# Side-chain replacements in an antibody Fv against arsenate reductase

The target was a bacterial arsenate reductase of the glutaredoxin-dependent type, and the binder was an antibody Fv.

Target sequence: MKVTMYGIPNCDTIKKAKKWLSEQNVEFDFHDYRKQGVDSEMITQFCQALGWENVVNKRGTTFRQLSQEQKDGLNEQSAISLLVEQPAMIKRPILLVDGQYHLGFKADQYAAVFA

Starting Fv: VH: EVQLVESGGGLVQPGGSLRLSCAASGFTFSKSLMNWVRQAPGKGLEWVGEIYPKRHNYTTHYAESVKGRFTISRDDSKNSLYLQMNSLKTEDTAVYYCARGYDDYDLPDDPNYRFAPWGQGTTVTVSS VL: DIVMTQTPLSLSVTPGQPASISCKSSQSLRWDEDGDALNWVLQKPGQSPQRLIYEASKRDSGVPDRFSGSGSGTDFTLKISRVEAEDVGVYYCMQVLKGMTFGQGTKLEIK

This is the structural model for those sequences.
Amino acid sequence: MKVTMYGIPNCDTIKKAKKWLSEQNVEFDFHDYRKQGVDSEMITQFCQALGWENVVNKRGTTFRQLSQEQKDGLNEQSAISLLVEQPAMIKRPILLVDGQYHLGFKADQYAAVFA
Amino acid sequence: EVQLVESGGGLVQPGGSLRLSCAASGFTFSKSLMNWVRQAPGKGLEWVGEIYPKRHNYTTHYAESVKGRFTISRDDSKNSLYLQMNSLKTEDTAVYYCARGYDDYDLPDDPNYRFAPWGQGTTVTVSS
Amino acid sequence: DIVMTQTPLSLSVTPGQPASISCKSSQSLRWDEDGDALNWVLQKPGQSPQRLIYEASKRDSGVPDRFSGSGSGTDFTLKISRVEAEDVGVYYCMQVLKGMTFGQGTKLEIK
């Protein structure tokens, strides 16, 4: 079973997700958006698997600072470009387990994934 | 535990000034958008303003009723939020609360816990 | 600015009976595909506000299951299936999409 977690390591939700996996003795690789970067191919894969509307984090301060024109004009192509430039708007964690992507962290959802 | 403790309230004459403080603990204050909310006696809750974290240059926004008179600031090294109130009016009489908002690093599976808990507030009375 | 409108503004309920509070926003509170930026807050007499419901329908920890939230977009409802004496207070809906804006409040009293 191959497990990769994508995100930014100092986020509270990422810390909770890593702790949960470690407590369940699940081995995983971590892809740090800031240190290892993101590119349009990676973001396209997320968007294809999860839907671009689901991948964009609209609940943080980075999205709130976008112009209304940027918000109103958002589509799959502009979202991919925007997320490459502003990785803070990529929802996290994204978990890849045996070729399937999962978005976000809740303990009961992860329990179902690894059941 | 998230804790928010407001202080600095008191009795002030119209036209006077007062500075409120909010001590925060139990979360990463420096990454959080912070808010001030008030409640006049016998009235509902009213948003006063917000301040963004350092990453967004501490940008502030204010309710129209306080714009130009109130200034929100923060000291991330002390986990403290401030409200400087100038040119006070009797209608500014209220209990003032600070409230945690969004931050850059939290994601949607738990996004709303930020707007709780509430502290006890600090009372400002503006009267002759 | 987002305007929040609550109805009714006052509600008198016999213990054990249901109660329902409506909240309408002047614009959609749809945060993303997964939820709405709406909270329900209760202020009991002499106390600070406390959150009951977040994301329109999710109960906070320790909130009894007789409280339920529903709705999306611009129309939201808080329901109490069986009102108890401890439920007395003022209920506010609160949007958190753009700043924080509150409804006028609904005062719940026991008959």

The site included a basic loop bearing K58 and R59, the helical residues T61, T62, R64 and Q65, and another loop bearing K91 and R92. Target residues carry no prefix, whereas H: and L: mark the binder's heavy and light chains, each numbered sequentially.

All structures and binding outcomes here were predictions, with no experimental measurements behind them. Each design was made from, and compared with, the best one so far, called the template.

## The basic loop and its surroundings

Design 1 carried H:D106->S/L:W31->Y. H:D106, in CDR-H3, had no steady target contact, while L:W31, in CDR-L1, lay against R59. What the pair produced was much tighter predicted binding, and it became the template. L:Y31 touched both K58 and R59, L:E55 gained packing against R59, and the serine had no steady partner. The smaller ring may have fitted the loop better, although this comparison could not separate the two replacements.

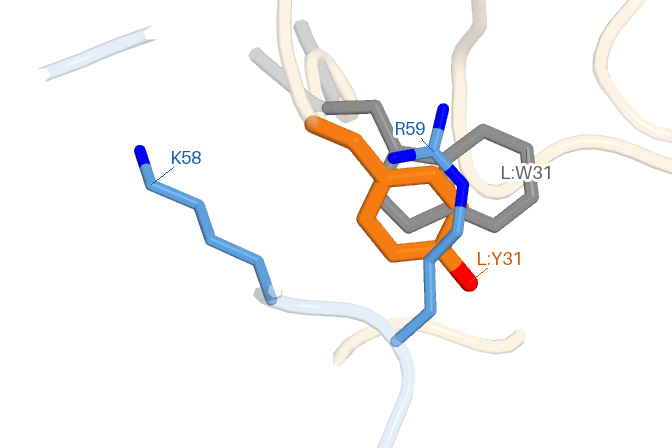
L:W31->Y beside K58 and R59, with the old side chain gray, the new one orange and target residues blue. In every panel, a dashed line is a polar contact in that particular model; only those that persist from model to model count as bonds in the text.

Design 2 introduced H:P108->E at a CDR-H3 proline that rested on R59. For predicted binding, the replacement was harmful. The glutamate found no lasting partner, and both the H:P53 contact with T61 and the L:L97 backbone hydrogen bond to R64 disappeared. Proline's rigidity probably supported the loop in a way that an added negative charge could not.

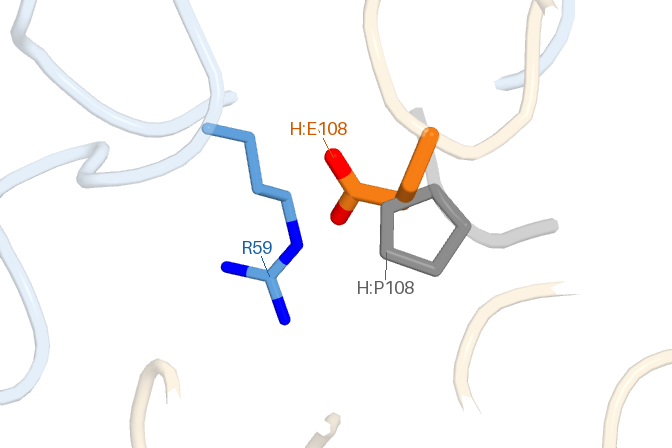
H:P108->E beside target R59.

Design 3 combined H:H56->F/H:L107->D. The CDR-H2 histidine had hydrogen-bonded to T61 and touched T61, T62 and Q65; the CDR-H3 leucine had contacted C11, T13 and R92. Scoring suggested much poorer binding. Phenylalanine kept the packing but lacked the hydrogen bond, while aspartate bonded to T13 and left R92. H:P53 and H:P108 also lost their packing. Either replacement could have been responsible.

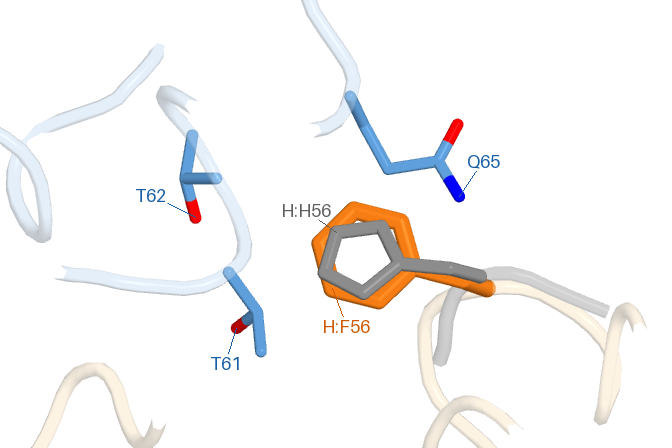
H:H56->F with target T61, T62 and Q65.

Design 4 made H:D109->E in CDR-H3, where the aspartate's backbone had hydrogen-bonded to K16. This produced essentially unaltered binding in the prediction, and the template was retained. The glutamate only grazed T13 and K16, suggesting that the original bond contributed little.

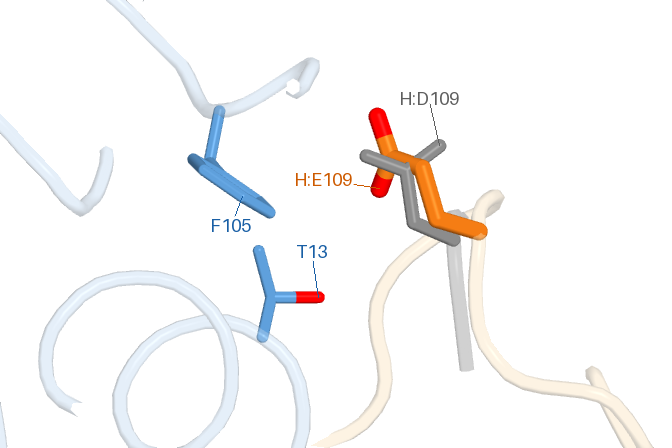
H:D109->E with target T13 and F105.

## The R64 helix and the adjoining loop

Design 5 placed H:Y102->W at a CDR-H3 tyrosine lying across R59, G60 and R64. For modelled binding, this was very harmful. Tryptophan reached both arginines but not G60, and L:E55 no longer packed against R59. The larger ring probably could not settle as closely along the target backbone.

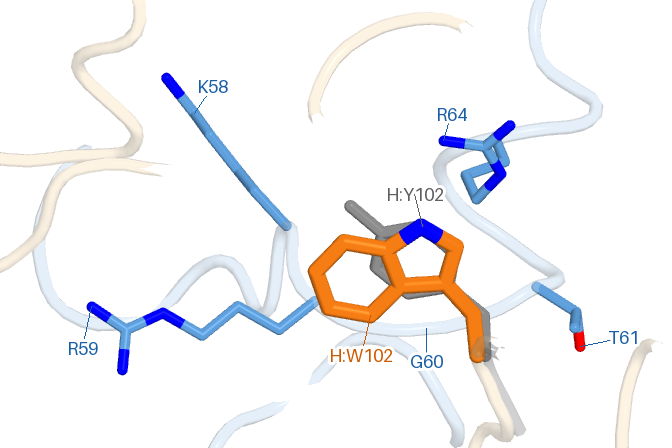
H:Y102->W among target K58, R59, G60, T61 and R64.

Design 6 carried H:Y52->H/L:D32->I. The CDR-H2 tyrosine had covered T61, R64 and Q65 and hydrogen-bonded to R64, while the CDR-L1 aspartate had formed salt bridges with R59 and K91. Scoring pointed to far weaker binding. No reliable arrangement of the complex emerged, so new contacts could not be assigned. Loss of the salt bridges and a smaller ring against the helix were both plausible causes.

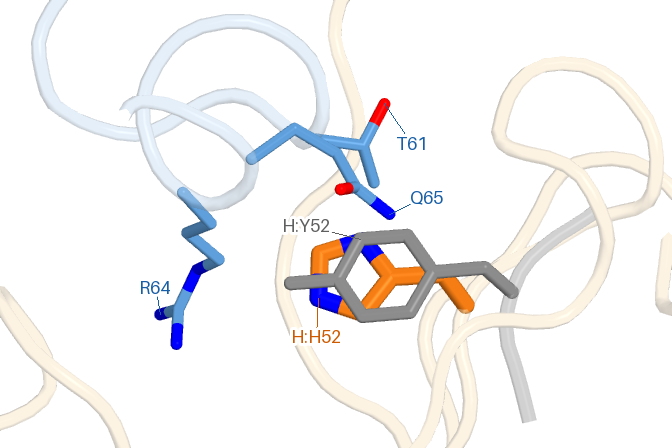
H:Y52->H with target T61, R64 and Q65.

Design 7 introduced L:G35->D at a CDR-L1 glycine that scarcely reached R59. What this produced was much weaker predicted binding. Yet the aspartate packed against R59 and formed a salt bridge with it, so the contacts did not explain the result. The loop may have needed a backbone conformation that glycine adopts more easily.

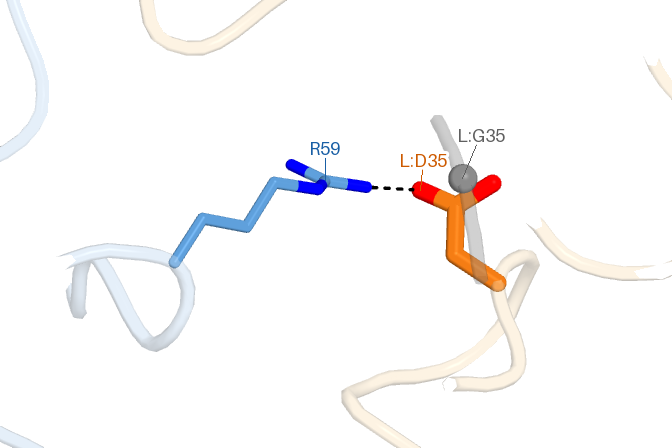
L:G35->D beside target R59.

Design 8 made H:H56->Y, replacing the histidine that bonded to T61 and lay against T62 and Q65. For computed binding, the change was severely damaging. The complex could not be placed with confidence. Tyrosine, like phenylalanine, is larger than histidine and lacks its ring nitrogens, so it probably could not reproduce the hydrogen-bond geometry.

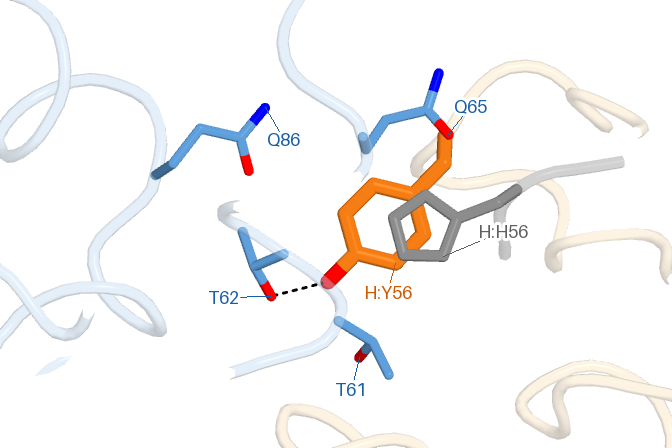
H:H56->Y with target T61, T62, Q65 and Q86.

Design 9, H:Y52->F, removed the hydroxyl from the tyrosine that covered the helix and bonded to R64. Scoring suggested about the same binding, and the template kept its tyrosine. Phenylalanine retained the contacts with T61, R64 and Q65 without the hydrogen bond, implying that the ring did most of the work.

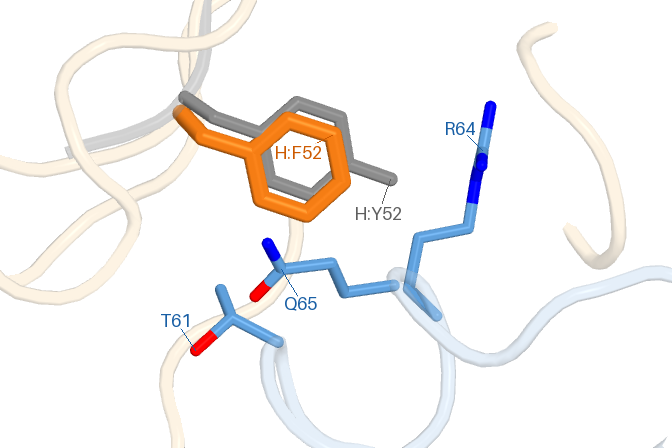
H:Y52->F with target T61, R64 and Q65.

## The surface facing CDR-H3 and CDR-L1

Design 10 combined H:L107->W/L:G35->P. The leucine had rested on C11, T13 and R92, and the glycine had brushed R59. Together the replacements produced much weaker predicted binding. There was no dependable model of the contacts. Tryptophan may have crowded the site, proline may have distorted CDR-L1, or both.

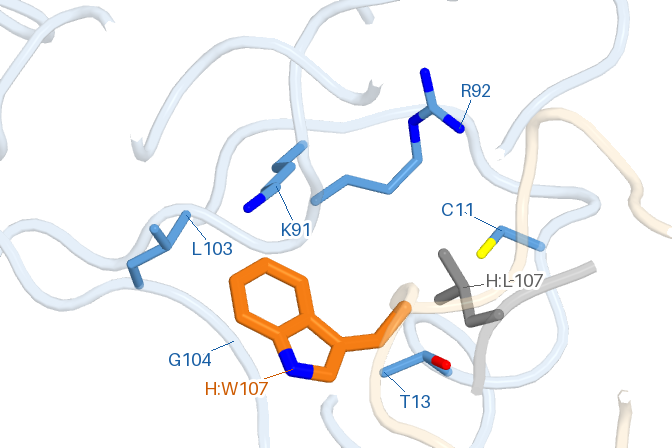
H:L107->W among target C11, T13, K91 and R92.

Design 11 carried H:Y113->W/L:Y31->K. H:Y113, in CDR-H3, had made only marginal contact with R59, whereas L:Y31 had lain against K58 and R59. For predicted binding, the pair was very harmful. The bound arrangement was uncertain. A lysine beside two basic residues would be expected to repel them, although the added bulk at H:113 could also have mattered.

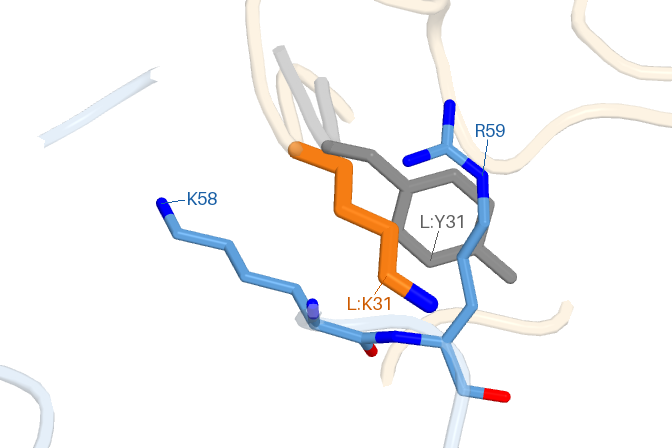
L:Y31->K near target K58 and R59, with the variant laid onto the template's pose.

Design 12 made H:Y105->R in CDR-H3, where tyrosine had touched and hydrogen-bonded to R34. Scoring suggested better binding, and this design became the template. The arginine only skimmed N10, C11 and R92, and L:E55 lost its packing against R59. However, neighboring H:S106 now touched R59, hydrogen-bonded to that residue's backbone and used its own backbone to bond to N57. The benefit was therefore probably indirect, arising from a repositioned loop.

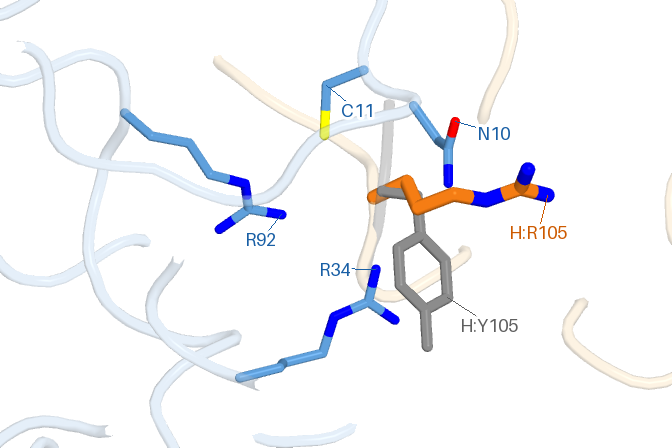
H:Y105->R with target N10, C11, R34 and R92.

Design 13, L:Y31->W, restored the starting residue where tyrosine had contacted K58 and R59 and made a backbone hydrogen bond to K58. What the reversal produced was much weaker modelled binding. Tryptophan bonded to the K58 backbone but packed only against R59. Although H:D104 and H:D109 gained contacts, the L:D32 salt bridge to K91 and the H:S106 bond to the R59 backbone were lost. This single replacement supported a role for tyrosine in design 1, perhaps because its size suited the neighboring contacts.

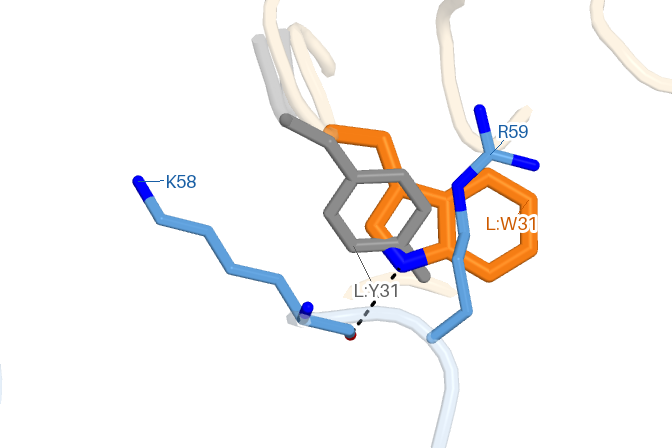
L:Y31->W beside target K58 and R59.

## Charged and polar positions across the site

Design 14 combined H:E50->R/L:D34->Q. The CDR-H2 glutamate had formed a salt bridge with R64, and the CDR-L1 aspartate another with K91. For predicted binding, the combination was strongly detrimental. No trustworthy complex was obtained. Removing both acids and placing a positive charge near R64 probably spoiled the charge match, though the share of each replacement was unknown.

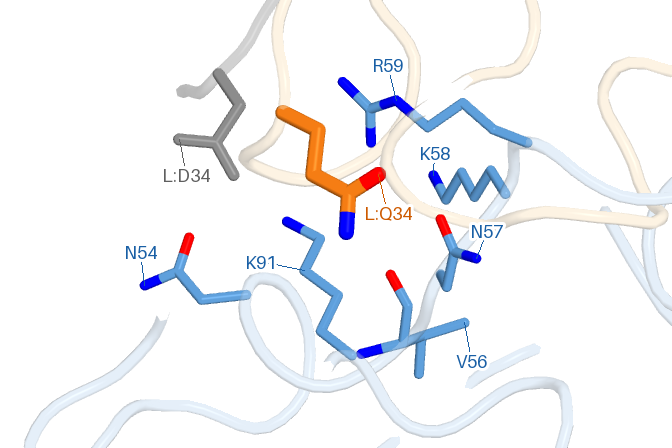
L:D34->Q near target N57, K58, R59 and K91, with the variant laid onto the template's pose.

Design 15 introduced H:D110->Y at a CDR-H3 aspartate that hydrogen-bonded to T13 but sat near the like-charged D12. Scoring indicated far poorer binding. The Fv could not be positioned reliably. Any relief of repulsion was apparently outweighed, perhaps by loss of the bond or by the ring's bulk.

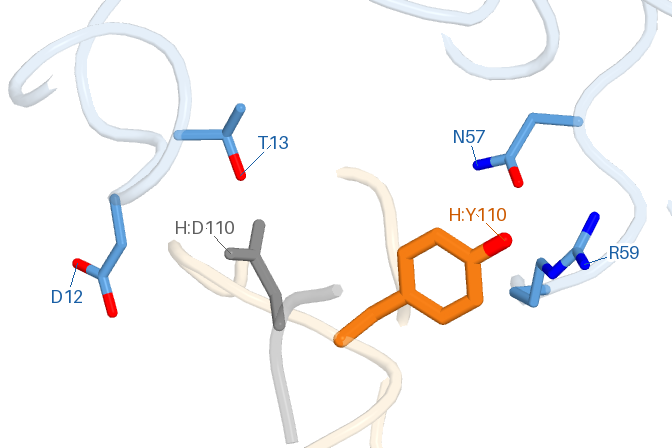
H:D110->Y near target D12, T13, N57 and R59, with the variant laid onto the template's pose.

Design 16 made H:D104->G in CDR-H3. The aspartate had hydrogen-bonded to the side chains and backbones of T61 and T62, touched T62 and A88, and bonded through its own backbone to R92. The replacement produced much weaker computed binding. Its contacts remained unresolved. Glycine could supply none of the side-chain bonds and probably also loosened the loop.

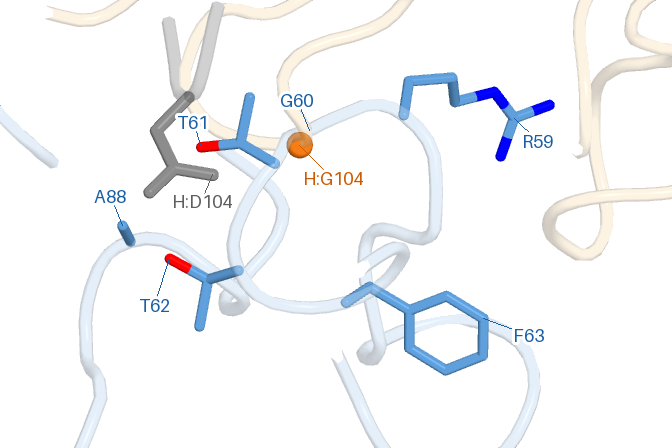
H:D104->G near target T61, T62 and A88, with the variant laid onto the template's pose.

Design 17 carried H:L107->N, replacing a leucine that lay against C11 and R92 in this template. For predicted binding, this was very harmful. Asparagine touched R92 and bonded to its backbone but left C11. H:D109 gained a bond to the backbone of target F105, while H:S106 lost its R59 packing and L:D34 its K91 salt bridge. The new polar contacts apparently could not substitute for leucine's nonpolar fit.

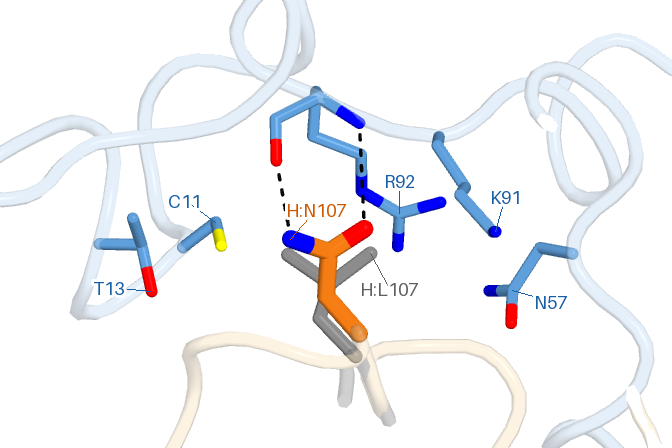
H:L107->N with target C11, T13, N57, K91 and R92.

## The interface as a whole

The best overall was design 12, which carried H:Y105->R/H:D106->S/L:W31->Y. Its interface was modelled with confidence, and its predicted binding was far better than that of the starting Fv.

Final Fv: VH: EVQLVESGGGLVQPGGSLRLSCAASGFTFSKSLMNWVRQAPGKGLEWVGEIYPKRHNYTTHYAESVKGRFTISRDDSKNSLYLQMNSLKTEDTAVYYCARGYDDRSLPDDPNYRFAPWGQGTTVTVSS VL: DIVMTQTPLSLSVTPGQPASISCKSSQSLRYDEDGDALNWVLQKPGQSPQRLIYEASKRDSGVPDRFSGSGSGTDFTLKISRVEAEDVGVYYCMQVLKGMTFGQGTKLEIK

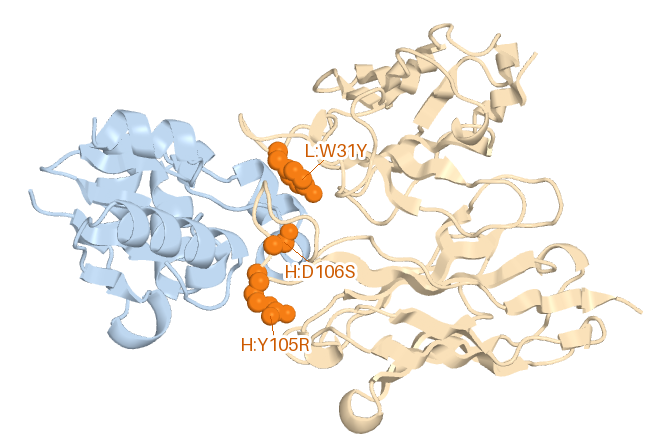
The final complex, with the target pale blue, the binder pale orange and the side chains that differ from the start shown as orange spheres.

The predictions favored a binder that met this basic site with well-placed acids: H:D104 at T61 and T62 and, on the evidence of paired replacements only, H:E50 at R64, L:D32 at R59 and K91, and L:D34 at K91. They also favored rings of particular sizes, namely tyrosine at L:31 and H:102, tyrosine or phenylalanine at H:52, and histidine at H:56. In CDR-H3, the preferred stretch was H:R105, H:S106, H:L107 and H:P108, with aspartate kept at H:110 and either acid tolerated at H:109.

The predictions argued against tryptophan at L:31 or H:102, larger rings at H:56, polar residues at H:107, and giving up L:G35 or H:P108 for an acid. Negative charge appeared useful only where the loop's shape could accommodate it.